# Side-chain replacements in a nanobody against a DUF7352 protein

The target is a DUF7352 domain-containing protein, possibly just one domain of it.

Target sequence: MARILKHKIPAASEFTLPLHEGSKLLKLDVVNEKAYIWALEDESKPQRGVKFRMVMTGEEINLEPYMMYIGTFILFNGSFVGHLFVDTSVPMPIYEGI

The binding site mixes strands and loops. It includes hydrophobic residues such as M56, F73, L75, F76 and F80, a stretch from K8 to A11, and the charged E33, K34 and E59.

Starting nanobody: QVQLVESGGGLVQAGGSLRLSCAASGRTSGILAYGWFRQAPGKEREFVAVVNLKIGGTDYAHSVKGRFTISRDNAKNTVYLQMNSLKPEDTAVYYCAVLSSDDYGYWSLYWGQGTQVTVSS

Structure prediction before any mutation:
């Protein structure tokens, strides 16, 4: 049975979340100055470490083709803008970017 | 936790200059960005300036660009706002703010108490 689960985004440029296989990333948003990602997850499936990168507007980066954009979150009353990408290069469930 | 203390506010004539300071103390190793915001009576709090410690860049509101400069002293965990060519519309309470990690490793905003800047005609 699948559920939508909420995961708080760590304050880091790289991080890993334990997500169940076949999870679909639904939304990246900010609630009460905290950033979250919601995912549709089937808890009957095994969890996998899913790697993410957060980059800020204006940051010099070299993104590999396997880094898929998920969304953008805004903190600091509009002065901090983080863009979140997921690493699809490992044997992980494929996430459809929206 | 991060504690922020602003100083340097006051009364100044139009065309004058003022330098605000913001000293950060406590858990300062997680600070990603320092910012200055302001709120005039009857208006919403608005962005003024930010310095990002990770990418080293600065950004400014259109209304202050070319007149205000944000800078920092890493040794003292202090950020400054140099305000030049002040105008009456710059009158506001100025707030220092930081974007930092909290004790649990998540993003959090910390605000100072504010310092009043009044620009007379």
């Amino acid at each position: 049975m699948a559920r939508i689960l909420k995961h708080k985004i760590p304050a880091a440029s790289e991080f890993t979340l334990p997500l169940h296989e076949g999870s679909k990333l639904l939304k990246l948003d900010v609630v009460n100055e905290k950033a979250y990602i919601w995912a549709l997850e089937d808890e009957s499936k095994p969890q996998r470490g899913v790697k993410f990168r957060m980059v800020m507007t204006g940051e010099e980066i070299n993104l590999e083709p396997y880094m898929m954009y998920i969304g953008t979150f805004i903190l600091f009353n509009g002065s901090f803008v983080g863009h979140l990408f997921v690493d699809t290069s490992v044997p992980m469930p494929i996430y459809e970017g929206i | 936790q991060v504690q922020l203390v602003e100083s340097g506010g006051g009364l100044v004539q139009a065309g004058g200059s003022l330098r605000l300071s913001c000293a950060a103390s406590g858990r300062t190793s997680g600070i990603l960005a320092y910012g200055w915001f302001r709120q005039a009576p009857g208006k919403e709090r608005e962005f003024v300036a930010v310095v990002n410690l990770k990418i080293g860049g600065t950004d400014y509101a259109h209304s202050v660009k070319g007149r205000f400069t944000i800078s920092r002293d890493n040794a003292k965990n202090t950020v400054y706002l140099q305000m030049n060519s002040l105008k009456p519309e710059d009158t506001a309470v100025y707030y220092c703010a930081v974007l930092s990690s909290d004790d649990y490793g998540y993003w959090s905003l910390y605000w100072g108490q504010g310092t009043q800047v009044t620009v007379s005609s």

Each chain is numbered sequentially, not by an antibody scheme. All structures and binding outcomes here come from computation, and none has been measured. Each design is built on and compared with the reference, the best binder so far.

## 1. L99F and L109Y

L99→F + L109→Y changes two CDR3 leucines. Binder L99 rests against target L75, F76 and F80, and binder L109 against target E33 and F76.

When you put both into the binder, predicted affinity falls. No reliable pose emerges. Two added rings may crowd target F76, though neither can be blamed individually. The starting binder remains the reference.

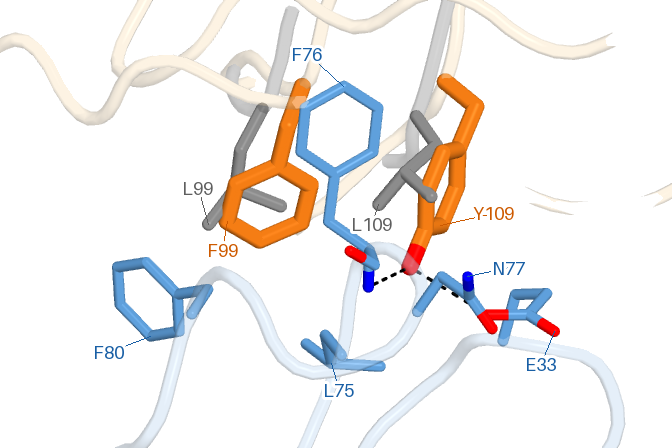
L99→F + L109→Y near target E33, L75, F76 and F80, with old side chains gray, new ones orange and target residues blue. In every panel, a dashed line is a polar contact in that particular model; the description keeps to bonds found in a majority of the models.

## 2. A33L and W107F

In A33→L + W107→F, the CDR1 alanine touches only target F76. The CDR3 tryptophan contacts target A11, M54, L75 and F80, donates a hydrogen bond to the P10 backbone, and bonds to K34 through its own backbone.

With the pair introduced, predicted affinity rises sharply. Binder L33 reaches target F76, S79 and F80. Binder F107 gives up M54 and the P10 bond, keeps the other contacts and adds F73. Elsewhere, binder L32 loses target F80 and binder F47 loses target S79.

A better hydrophobic fit around F80 is plausible, but the credit cannot be divided. This design becomes the reference.

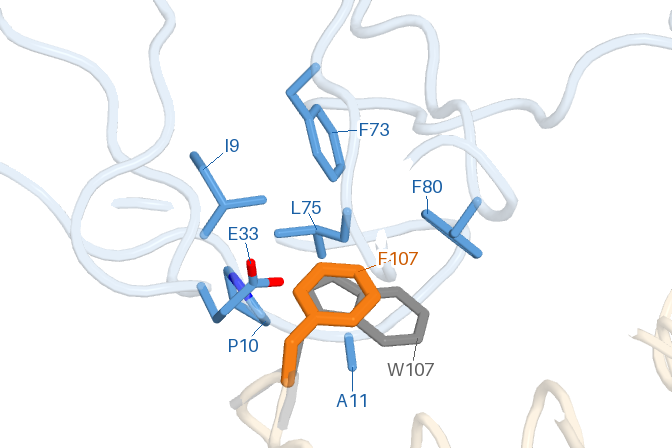
W107→F among target P10, A11, F73, L75 and F80.

## 3. V50Y

V50→Y enlarges a CDR2 residue that now touches target F76 and S79.

My read is a probable loss in predicted affinity. The tyrosine keeps S79 but loses F76, suggesting that its ring cannot fit where the compact valine does. V50 stays.

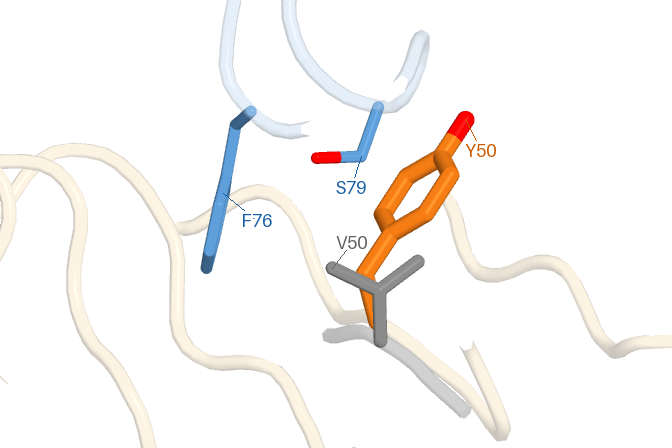
V50→Y beside target F76 and S79.

## 4. K54R

K54→R alters a CDR2 lysine that lies against target M56 and forms a salt bridge with E59.

The binder with arginine is predicted to be comparable to the reference. It keeps both interactions and adds hydrogen bonds to target S13 and the M54 backbone. These may merely replace bonds to water, bringing little net benefit. K54 stays.

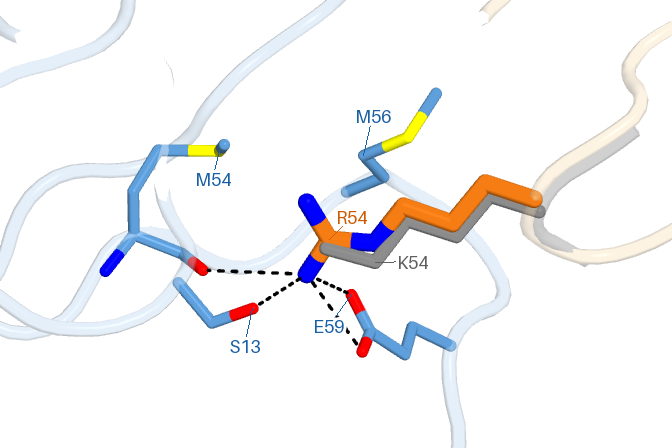
K54→R with target S13, M54, M56 and E59.

## 5. F107M

F107→M replaces the CDR3 ring that contacts target A11, F73, L75 and F80.

Following this replacement, predicted binding is greatly reduced, and the binder cannot be placed with confidence. Methionine is hydrophobic too, so the pocket probably also needs the broad, rigid face that phenylalanine and tryptophan share. F107 stays.

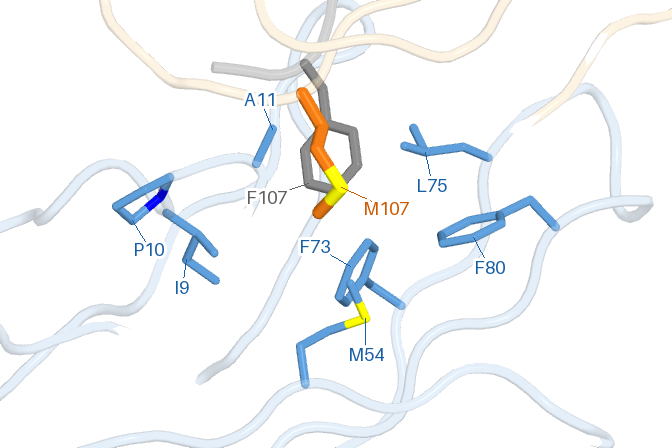
F107→M among target A11, F73, L75 and F80.

## 6. L33K

L33→K puts a charge in place of the CDR1 leucine lying against target F76, S79 and F80.

When you make this replacement, modelled affinity drops steeply and no dependable pose remains. Burying a charged amine beside two phenylalanines is likely costly. L33 stays.

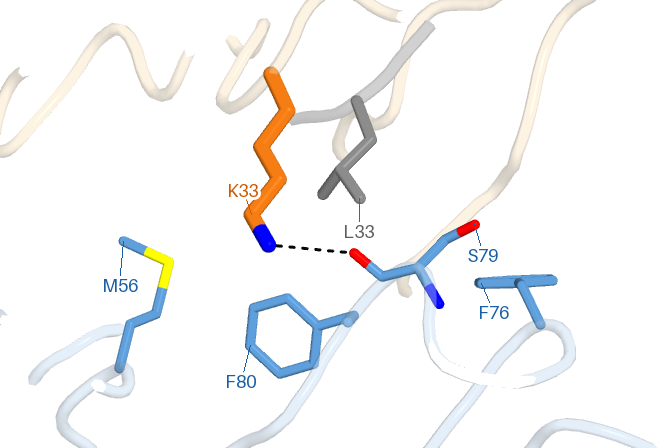
L33→K near target M56, F76, S79 and F80.

## 7. G35I

G35→I adds a branched side chain to a CDR1 glycine that only grazes target F76.

With isoleucine introduced, computed affinity falls. The new residue just brushes target S79, while binder L33 loses target F76 and framework F37 loses both F76 and N77. The glycine apparently leaves room for F76 to settle against its neighbours, and it is kept.

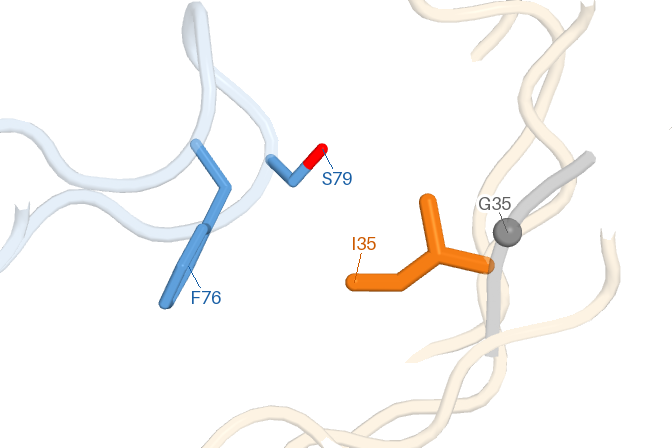
G35→I beside target F76 and S79.

## 8. Y34W

Y34→W enlarges a CDR1 aromatic residue that has only marginal contact with target F76.

Here my read is a probable gain in predicted affinity. Yet W34 makes no consistent target contact. Binder K54 gains a hydrogen bond to target S13, and binder V50 loses target S79. These contacts do not explain the gain, which may come from support of the binder's own loops. This design becomes the reference.

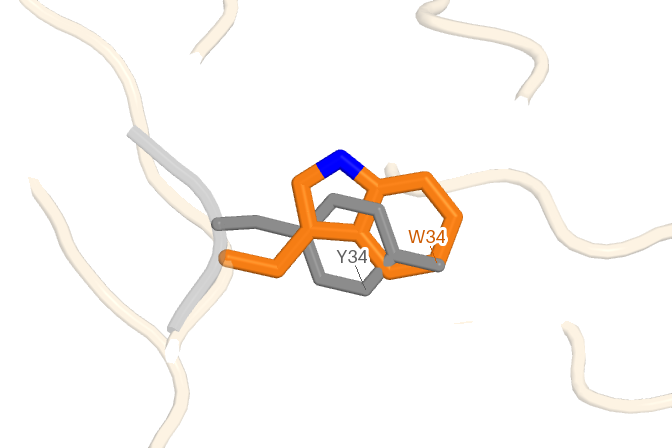
Y34→W, with no target residue close enough to be drawn.

## 9. L33W and L99E

L33→W + L99→E replaces the CDR1 and CDR3 leucines that share target F76 and F80. Binder L33 also touches target S79, and binder L99 touches target L75.

This binder is predicted to be much weaker than the reference, and its placement is uncertain. A carboxylate in the hydrophobic patch, an oversized ring, or both could be responsible. The leucines stay.

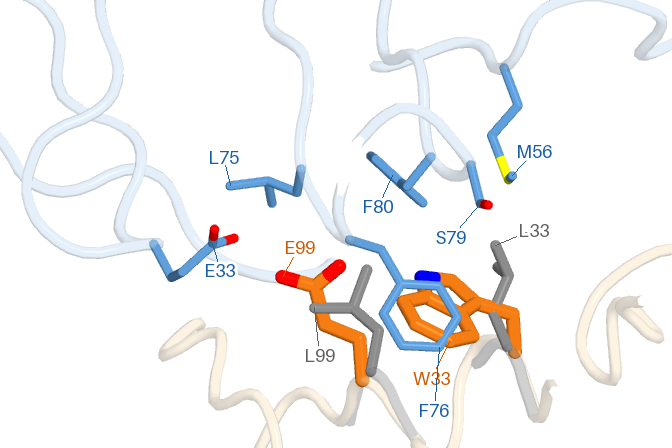
L33→W + L99→E laid onto the earlier design's pose, near target L75, F76, S79 and F80.

## 10. L33Y

L33→Y changes the same CDR1 leucine, with its contacts to target F76, S79 and F80, on its own.

Following this replacement, predicted binding is essentially unaltered, but the pose shifts. Y33 contacts target M56, E59 and F80, and hydrogen bonds to E59 and the M56 backbone. Binder L32 gains target A11 and A12, and binder V50 gains target M56. Meanwhile binder F37 loses target F76 and N77, and binder K54 loses its bond to target S13.

The gains and losses seem to cancel, so a ring can be accommodated here when the binder moves. L33 stays.

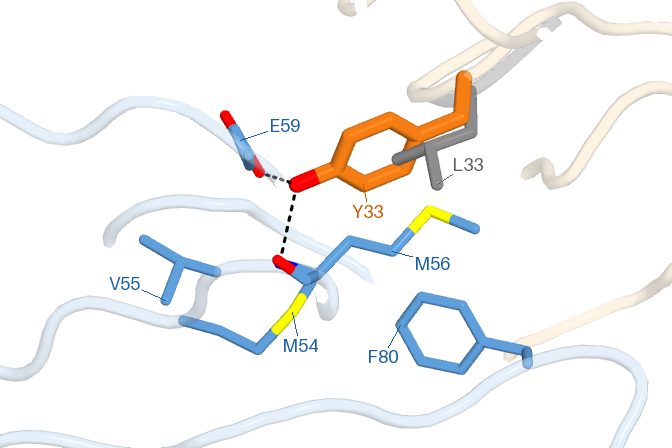
L33→Y with target M54, M56, E59 and F80, the old binder laid onto the new pose.

## 11. D102L and Y106W

D102→L + Y106→W changes two CDR3 residues. The aspartate forms a salt bridge with target K34, and the tyrosine lies along target K8, I9 and P10.

When you put both in, expected affinity falls heavily, with no trustworthy pose. Removing the charge partner of K34 may hurt, as may the larger ring, but this design cannot separate them. Neither is kept.

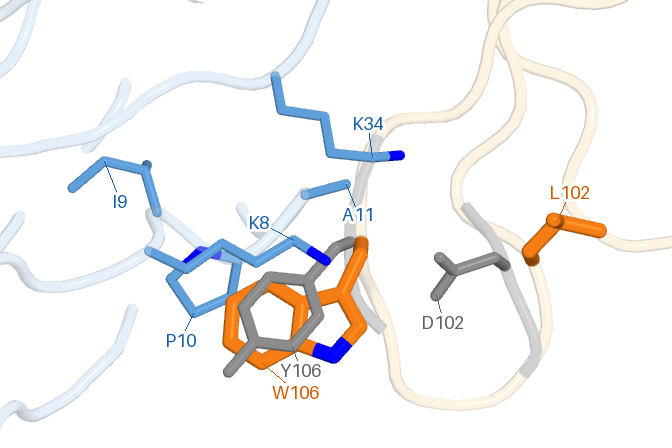
D102→L + Y106→W near target K8, I9, P10 and K34.

## 12. G105Q

G105→Q gives a side chain to the CDR3 glycine whose backbone hydrogen bonds to that of target A11.

With glutamine introduced, predicted affinity falls sharply. The backbone bond survives and binder V50 regains target S79, but binder D102 loses its salt bridge to target K34. The loop may need glycine's conformational freedom, although the contacts alone hardly account for so large a drop. G105 stays.

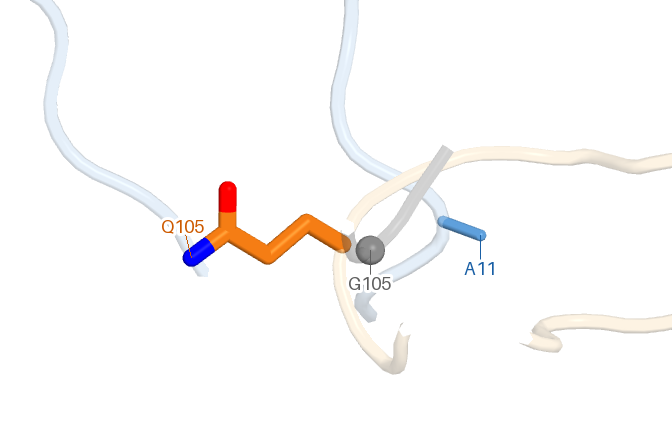
G105→Q beside target A11.

## 13. G105R and S108F

G105→R + S108→F replaces that glycine, bonded to target A11, along with a CDR3 serine that lightly touches target K34.

My read is a large loss in predicted affinity, and no convincing complex forms. This fits a need for glycine at 105, though the new phenylalanine may contribute. The reference is unchanged.

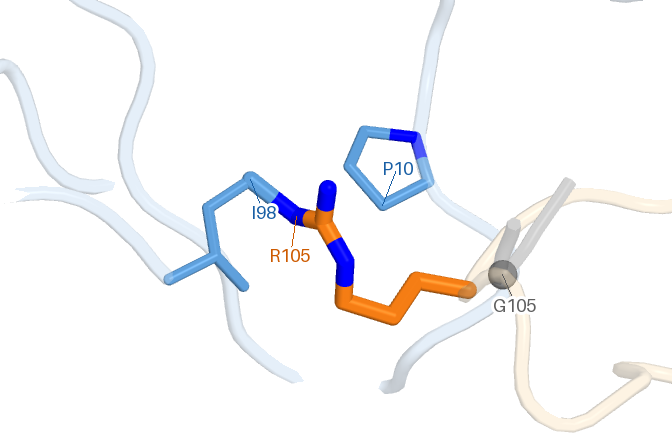
G105→R near target P10 and I98.

## 14. L109T

L109→T shortens the CDR3 residue that contacts target E33 and F76.

The binder with threonine is predicted to be stronger than the reference. T109 keeps F76 and drops E33, while binder F107 gains target P10. A side chain branched close to the backbone may help seat the loop. This design becomes the reference.

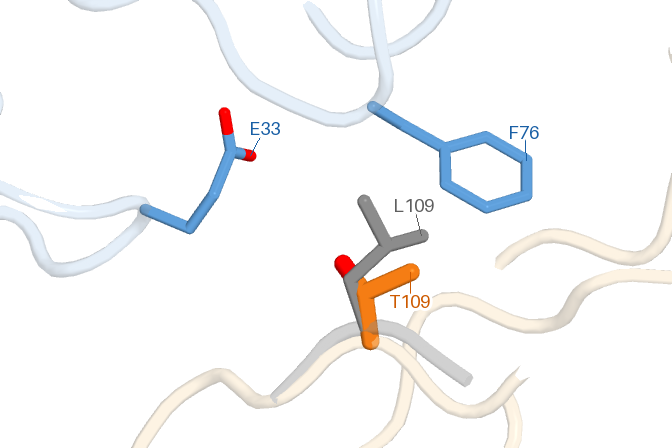
L109→T beside target E33 and F76.

## 15. T109I

T109→I keeps that branching but removes the hydroxyl from a residue touching only target F76.

Following this replacement, computed binding is about the same. I109 holds F76 and restores the contact with target E33. Neither the hydroxyl nor avoiding E33 therefore seems essential, and the shared branching remains a plausible explanation. T109 stays.

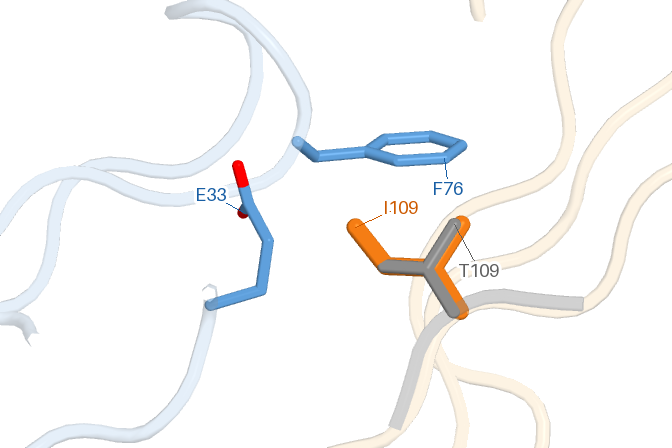
T109→I beside target E33 and F76.

## 16. V98Q and F107S

V98→Q + F107→S makes two CDR3 residues polar. The valine just skims target F76, while the phenylalanine contacts target P10, A11, F73, L75 and F80.

When you put both into the binder, predicted affinity plunges and no pose is well supported. Losing the ring is a likely cause, given the methionine result, but Q98 is not tested alone. Neither is kept.

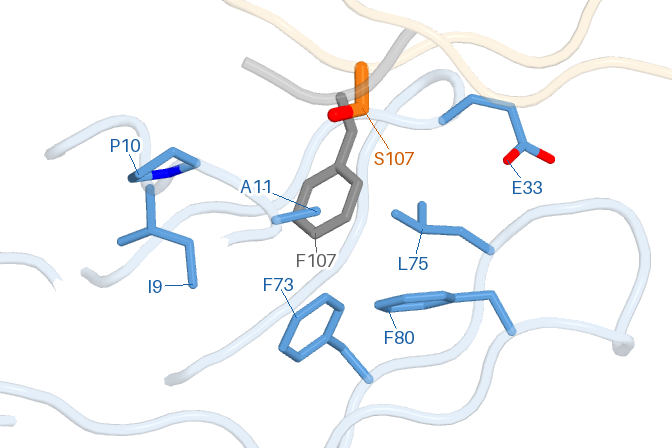
F107→S among target P10, A11, F73, L75 and F80.

## What this target wants

The best binder is design 14, carrying A33→L + Y34→W + W107→F + L109→T. It has a confidently modelled interface and is predicted to bind far better than the start.

Final sequence: QVQLVESGGGLVQAGGSLRLSCAASGRTSGILLWGWFRQAPGKEREFVAVVNLKIGGTDYAHSVKGRFTISRDNAKNTVYLQMNSLKPEDTAVYYCAVLSSDDYGYFSTYWGQGTQVTVSS

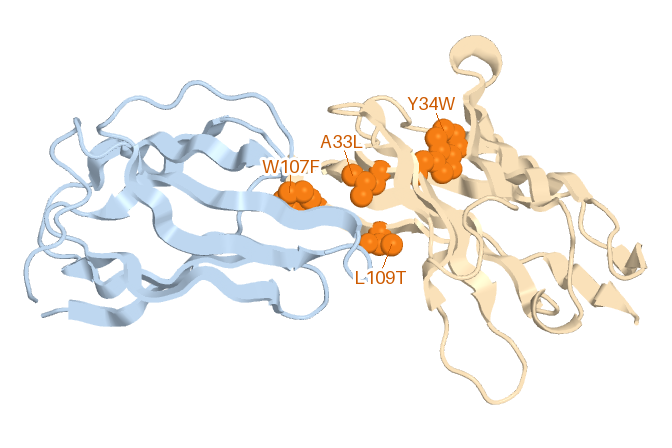
The final complex, with the target pale blue, the binder pale orange and side chains that differ from the start as orange spheres.

The predictions favor close hydrophobic packing around target L75, F76 and F80. Binder L33 and L99 cover this patch, with F37, V50, A97 and T109 also meeting F76. Position 107 appears to need an aromatic ring, and its phenylalanine spans target P10, A11, F73, L75 and F80. Tyrosine can serve at 33, in a shifted pose.

Around that core, the predictions favor glycine at binder 105 for the backbone bond to target A11, threonine or isoleucine at 109, and tryptophan at 34, probably acting indirectly. Lysine or arginine at binder 54 pairs with target E59. Binder Y106 covers target K8 to P10, though its importance is not isolated.

They argue against lysine at binder 33, added bulk at 35 or 50, a side chain at 105, and loss of the ring at 107. Extra hydrogen bonds alone do not ensure a predicted gain.